The target is a DUF3168 domain-containing protein from Betaproteobacteria: MSLFALVKASPACTALLGANPVRLFEFGTAPELQTLPYATYQELYVRPANVLEGAPSTDHVKYQIDLWSTTATEARALGKAIRRAIDSVGIVTFFQNTFDHEARLYRITLHYHQLERIEP

The starting design is a 90-residue helical minibinder: HLTRAEAELERNAGPYEREFARQFARSFERAARQGQVSDEEFARRYFEVKATGDERRLDDLLFERFRRLLRNPANRAQYRRRLEQLRRLR

Here is the predicted structure of the unmutated complex.
């Protein structure tokens, strides 16, 4: 189940990010003007992880996820919702909550690792 | 009228224009399949150009779009991360 699908299926996430559309954007696709809060993600690397004979191909994907919020309370709520949606499927290895002075927004950065099946 | 941060990133990304265009195209097409594209006019233009098979024209369109999206700080953060990766490979 993809990162996007996990977030879309989470009521706690969609309560903050919207449901149709979900304000979760892959590399470079966030609109110029976007309602806060929103999230962005990008693949940092993809490595084949499964070499078992006869098994479907799988990849180990590492993501950076950034969560953009106007208040510290909203940032904490969004960070908690995102962690809850993905922690049962993959592994978060880095979590940082900062205030981004250039954007003048709260920014949470996560590094997230997931196994994903390669399907056409 | 780009801000200083936007102009600096545009300058630093210039040598990697093709790499950024290709990565943006992959992300954009995934977003389109998911029904997550809000700029319908750009999407129409993108697929029209793609249908011609003119890869250079498509790359130019994508890089022009990239420049407009520099105004969003979330996109800038992603572009800086990608630029850091590309510099390590060269």
């Amino acid at each position: 189940m993809s990162l996007f699908a996990l977030v879309k299926a989470s009521p706690a996430c969609t309560a903050l990010l919207g449901a149709n559309p979900v304000r979760l954007f892959e590399f470079g696709t966030a609109p110029e003007l976007q309602t806060l809060p929103y999230a962005t993600y990008q693949e940092l690397y993809v490595r084949p992880a499964n070499v078992l004979e006869g098994a479907p191909s799988t990849d180990h994907v590492k993501y950076q996820i950034d969560l953009w919020s106007t208040t510290a309370t909203e940032a904490r709520a969004l960070g908690k919702a995102i962690r809850r949606a993905i922690d049962s499927v993959g592994i978060v290895t880095f979590f940082q909550n900062t205030f981004d002075h250039e954007a003048r927004l709260y920014r949470i950065t996560l590094h997230y690792h997931q196994l994903e099946r390669i399907e056409p | 009228h780009l801000t200083r941060a936007e102009a600096e990133l545009e300058r630093n990304a210039g040598p990697y224009e093709r790499e950024f265009a290709r990565q943006f195209a992959r992300s954009f097409e995934r977003a389109a399949r998911q029904g997550q594209v809000s700029d319908e006019e750009f999407a129409r233009r993108y697929f029209e150009v793609k249908a011609t098979g003119d890869e250079r024209r498509l790359d130019d369109l994508l890089f022009e779009r990239f420049r407009r999206l520099l105004r969003n700080p979330a996109n800038r953060a992603q572009y800086r991360r990608r630029l850091e990766q590309l510099r390590r490979l060269r």

The site combines a target loop, F27 through E32, with neighbouring strands that carry E26, Y38, Q42 and W68. Binder helices 2 and 5 supply most of the contacts. All structures and binding changes here are computed by a model rather than measured. Each mutant is built from and compared with the parent, the best design so far, and mutations are always in the binder.

What does A74F+Q78H do to the binder's predicted affinity?

Result: It lowers it sharply, and the model cannot place the binder reliably. In the parent, A74 rests against target Y38 and W68, while Q78 hydrogen-bonds to the backbone of target G28 and Y41. Phenylalanine may crowd the first spot, and histidine may miss the bonds at the second.

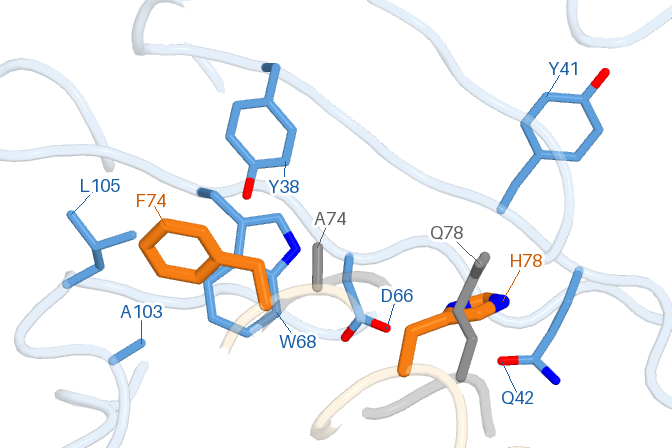
A74F and Q78H on the parent's pose near target Y38, Y41, Q42 and W68, with old side chains gray, new ones orange and target residues blue. These views use one predicted model apiece and draw its polar contacts as dashes; only those that persist from model to model count as bonds in the text.

Is R30D+Q36G+A74M predicted to bind worse than the parent?

Result: Yes, far worse, with no dependable pose. Aspartate replaces R30's salt bridge to target E26 with a like charge, glycine removes the side chain lying on target F4 and P21, and methionine again enlarges position 74. Any of these could be responsible.

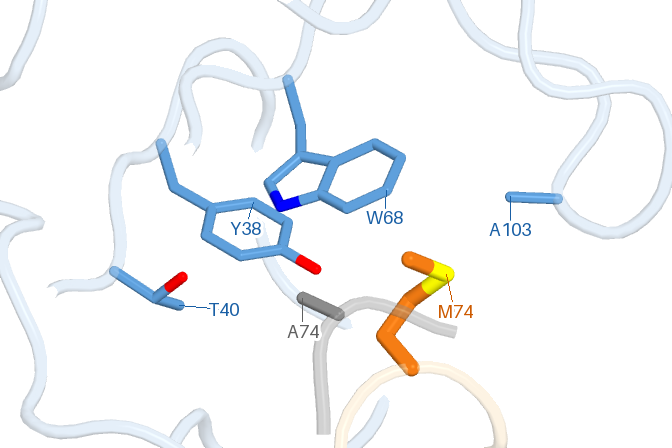
A74M beside target Y38, T40 and W68.

Does Q23R+S27A+Q34N reduce the modelled affinity?

Result: Yes, it seems to fall steeply, and the binding mode becomes uncertain. The parent's Q23 and S27 both touch target F27, with S27 also hydrogen-bonding to its backbone, and Q34 reaches target F4. Alanine cannot make that bond, and the shorter asparagine may fall short of F4.

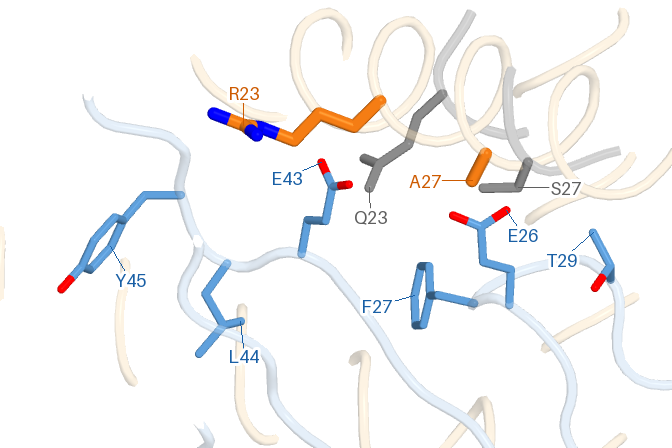
Q23R and S27A near target E26, F27 and E43.

Would F28L+Q34R+A77L+R82F be a stronger or a weaker candidate?

Result: Stronger, the model suggests, and it becomes the parent. R34 keeps the contact with target F4 and adds a salt bridge to target E26. L77 extends beyond target W68 to R107. F82 replaces arginine against target F27, a plausible aromatic pairing, while L28 only grazes target T29, as its predecessor did. No single mutation can be credited.

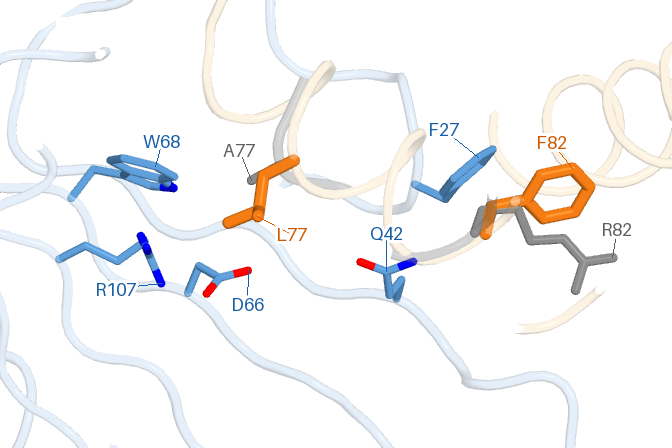
A77L and R82F with target F27, W68 and R107.

What would you expect from F24Y+F66Y+R68S+P73Q?

Result: Expect much weaker binding. Y24 still meets target G28 and adds F27, but position 66 leaves target G28 and position 73 leaves target A103. S68 gives up a faint contact with target E32, and binder R71 loses its salt bridge there. New polar contacts with target E43 apparently do not compensate.

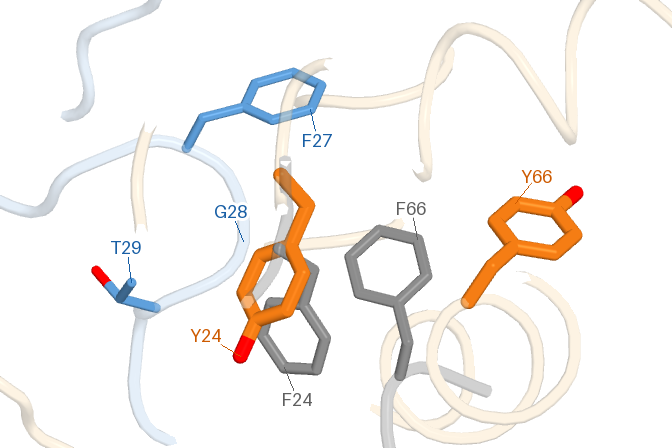
F24Y and F66Y by target F27, G28 and T29.

Does F24T+R68A strengthen predicted binding?

Result: No, it becomes far weaker, and no convincing complex emerges. F24 lies against target G28, where the lack of a side chain leaves backbone for a flat ring to cover. Threonine probably cannot do this. R68 only brushes target E32, so it is the less obvious suspect.

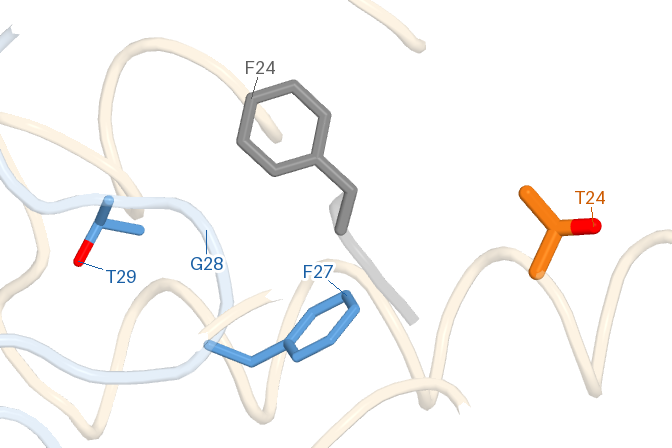
F24T on the parent's pose, near target F27, G28 and T29.

What does F24Y+S27Q+R34P+Y79W do to the computed affinity?

Result: It lowers it greatly, leaving the pose unresolved. Proline removes R34's contacts with target F4 and E26 and may distort helix 2. Glutamine may be too long for S27's place against target E26 and F27. The other mutations enlarge rings beside target G28 and F27.

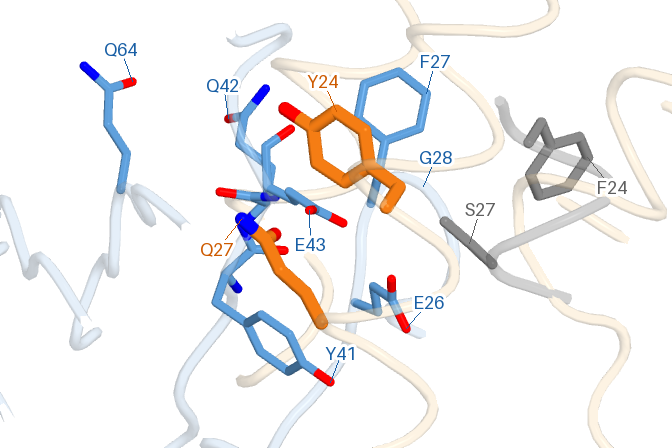
F24Y and S27Q on the parent's pose, near target E26, F27 and G28.

Is Q23R+S27A predicted to bind worse than the parent?

Result: No, it is better, and becomes the new parent. R23 stays on target F27, and A27 fits against target E26 and F27 without serine's hydrogen bond. Binder R34 gains a bond to target Y41. Alanine's preference for helices may help. The same pair fared badly alongside Q34N in the starting design, so that loss probably involved Q34N or the different background.

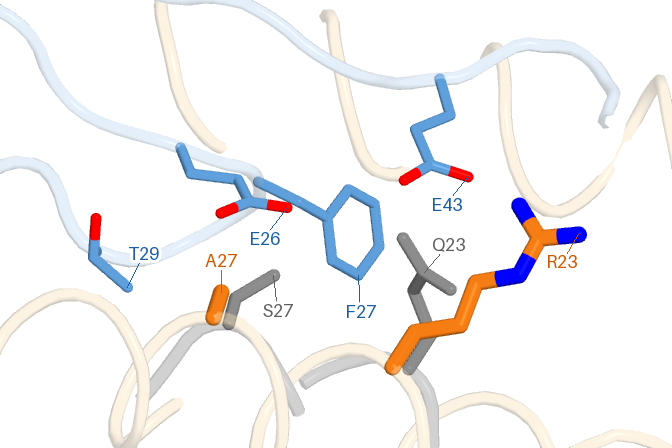
Q23R and S27A with target E26, F27 and E43.

Does A27V+L28S+Q78N+R81L reduce the modelled affinity?

Result: Yes, it seems to drop heavily, and the placement is unreliable. Asparagine may be too short for Q78's bonds to the target backbone. Leucine cannot keep R81's hydrogen bonds to target Q42 and Q64 or its salt bridge to target D66. Valine may crowd position 27, while L28 has little target contact to lose.

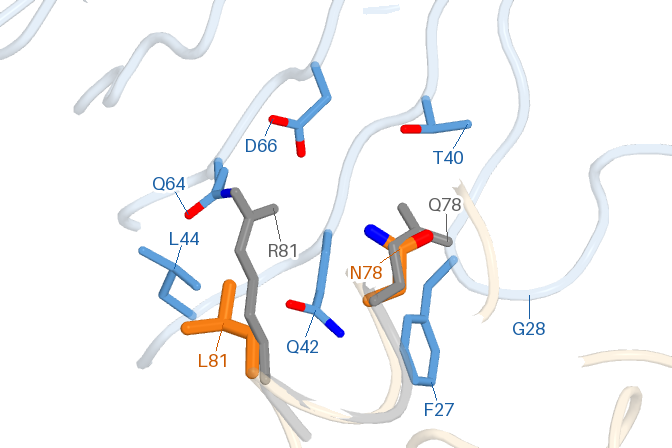
Q78N and R81L near target G28, Q42, Q64 and D66.

Would F47Y+R68K be a stronger or a weaker candidate?

Result: Neither; it is predicted to be about equivalent, and the parent stays. Position 47 has no lasting target contact with either ring, and lysine keeps arginine's charge and faint touch on target E32. Conservative changes at the margins appear to be tolerated.

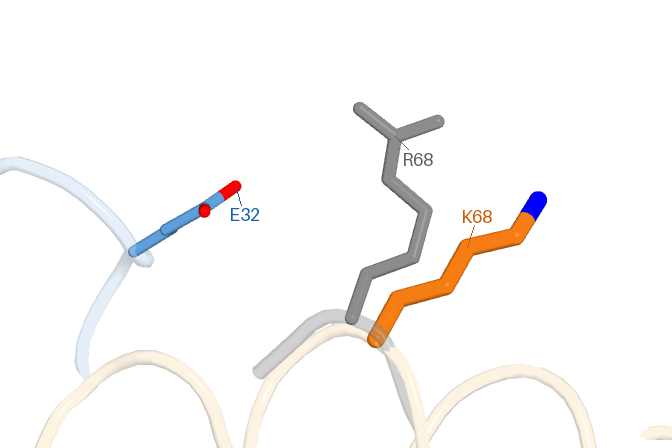
R68K beside target E32.

What would you expect from N12M+L69G+R87E?

Result: Expect stronger binding, probably, and this mutant becomes the parent. Positions 12 and 87 make no steady target contact, and glycine gives up L69's contact with target P31. Elsewhere, binder S38 gains contact with target F25 and a bond to the backbone of target T29, and L77 reaches target D66, though F66 and R81 lose contacts. Removing leucine may let the binder settle differently, but the contacts do not establish the cause.

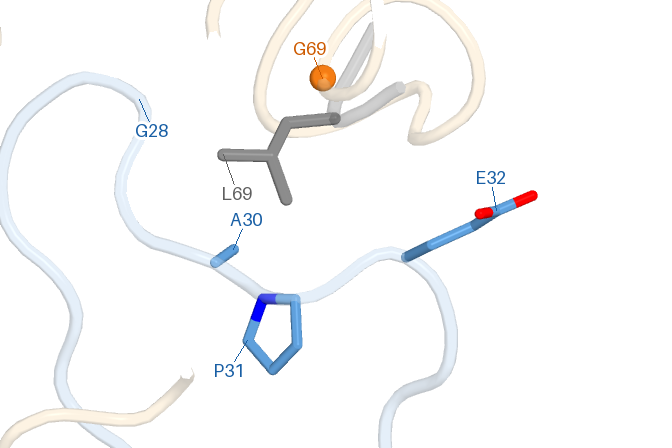
L69G near target A30, P31 and E32.

Does S38V+N75L strengthen predicted binding?

Result: No, it gets much weaker. V38 still touches target F25 and P31 but cannot bond to the backbone of target T29. L75 loses asparagine's bond to the backbone of target A30 and only skims the loop. Binder N72's bond to target P31 also goes. This loop seems to need polar partners for its backbone.

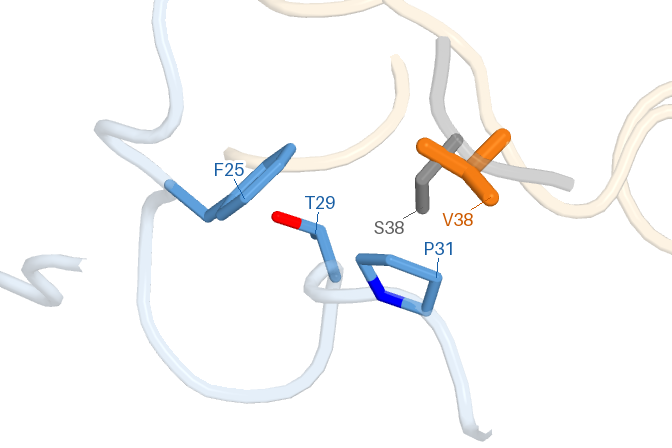
S38V with target F25, T29 and P31.

What does F20Y+F24L+R71I+L77F do to the predicted affinity?

Result: It lowers it severely, with no trustworthy pose. The mutations add a hydroxyl beside target F27, remove the ring over target G28 and T29, and take a positive charge away from target E32. They also put a bulkier group against target D66, W68 and R107. Their effects cannot be separated.

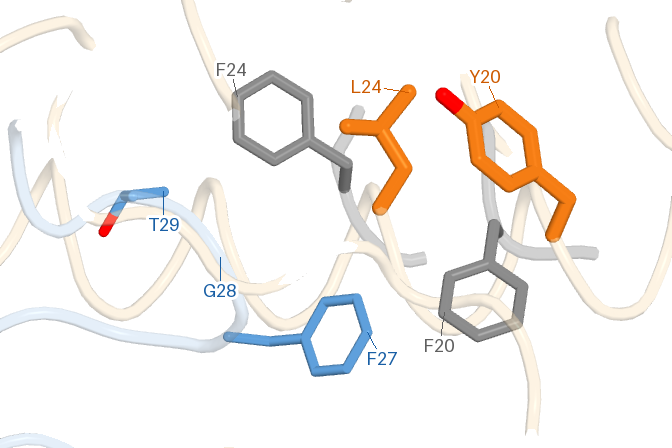
F20Y and F24L on the parent's pose, by target F27, G28 and T29.

Is P73I+A74V+N75H predicted to bind worse than the parent?

Result: Yes, much worse, and the model finds no settled arrangement. These neighbours in helix 5 normally meet target A103, the target Y38 and W68 rings, and the target A30 backbone, respectively. Like phenylalanine and methionine, valine may be too large at 74, though other mutations accompany each attempt.

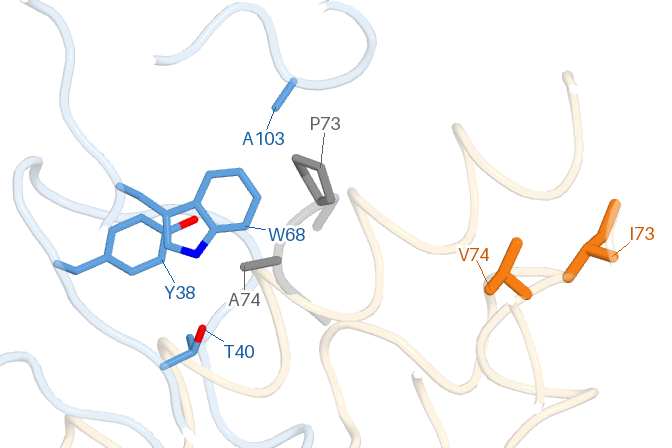
P73I and A74V on the parent's pose, near target Y38, W68 and A103.

Does F24Y+R34Y reduce the modelled affinity?

Result: Yes, it appears to fall a long way, and the pose is uncertain. The parent's R34 touches target F4 and bonds to target Y41, which a rigid ring may not manage. Tyrosine at 24 adds a hydroxyl near target G28 and T29. Every mutant carrying F24Y fares badly, but none isolates it.

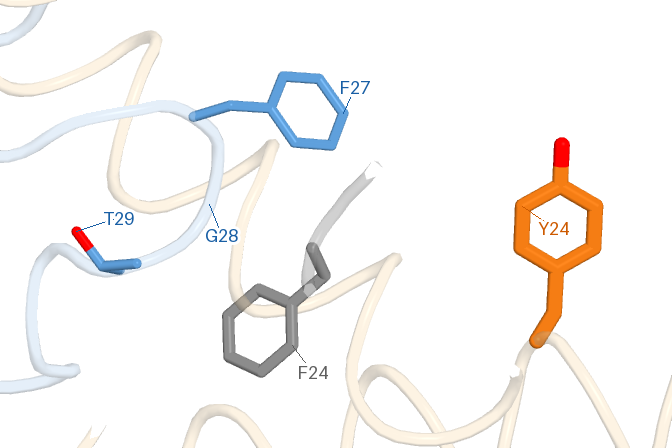
F24Y on the parent's pose, beside target F27, G28 and T29.

Would L77A+F82I be a stronger or a weaker candidate?

Result: Weaker, according to the model. A77 keeps target W68 but no longer reaches target D66 or R107, and I82 touches target F27 without an aromatic ring. Together with the earlier gain, this suggests that leucine at 77, phenylalanine at 82, or both contribute.

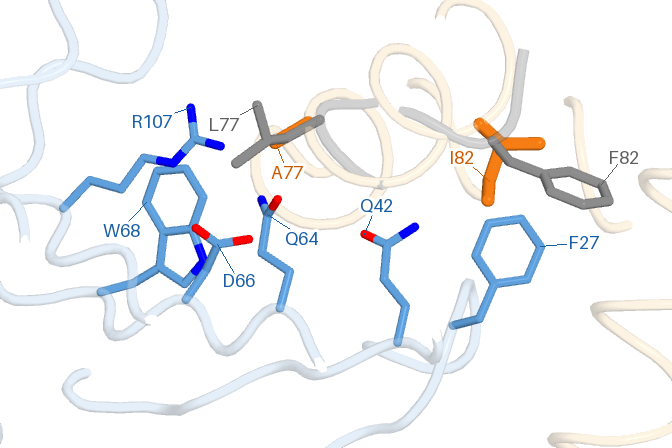
L77A and F82I with target F27, D66, W68 and R107.

What would you expect from R23N+R30M+Q36R+Y79F?

Result: Expect far weaker binding, with no reliable pose. Methionine removes R30's salt bridges to target E26 and E43, and asparagine may not span R23's bond to the target E43 backbone. Arginine could disrupt Q36's fit on target F4 and P21 and its backbone bond to target V22. Position 79 loses a hydroxyl beside target F27 and G28.

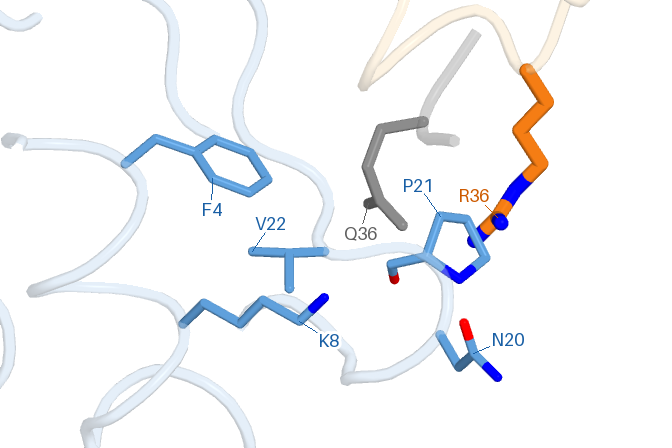
Q36R on the parent's pose, near target F4, K8, P21 and V22.

The best design carries N12M+Q23R+S27A+F28L+Q34R+L69G+A77L+R82F+R87E. It has a confidently modelled interface and is predicted to bind far better than the start: HLTRAEAELERMAGPYEREFARRFARALERAARRGQVSDEEFARRYFEVKATGDERRLDDLLFERFRRGLRNPANRLQYRRFLEQLERLR

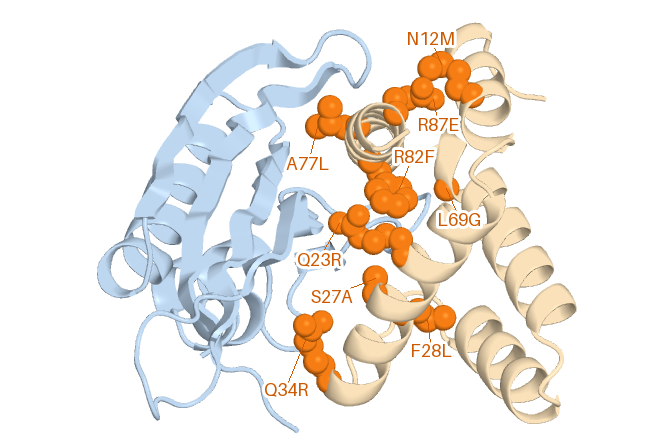
The final complex, with the target pale blue, the binder pale orange and side chains that differ from the start as orange spheres.

The predictions favor a binder that surrounds target F27 and G28 with rings at 20, 24, 79 and 82, keeping position 27 small. They favor leucine at 77 across target D66, W68 and R107, and alanine at 74 against target Y38 and W68. The target's exposed backbone is best served by polar side chains of the right reach, namely Q36, S38, N72, N75 and Q78. Arginines suit the rim, with R23 and R30 near target E26 and E43, R34 at target F4 and Y41, and R76 and R80 at target E102.

Because mutations come in groups, these preferences remain inferences. The predictions argue against enlarging position 74, replacing F24, removing the charge at 30, or exchanging the backbone-binding side chains for hydrophobic ones.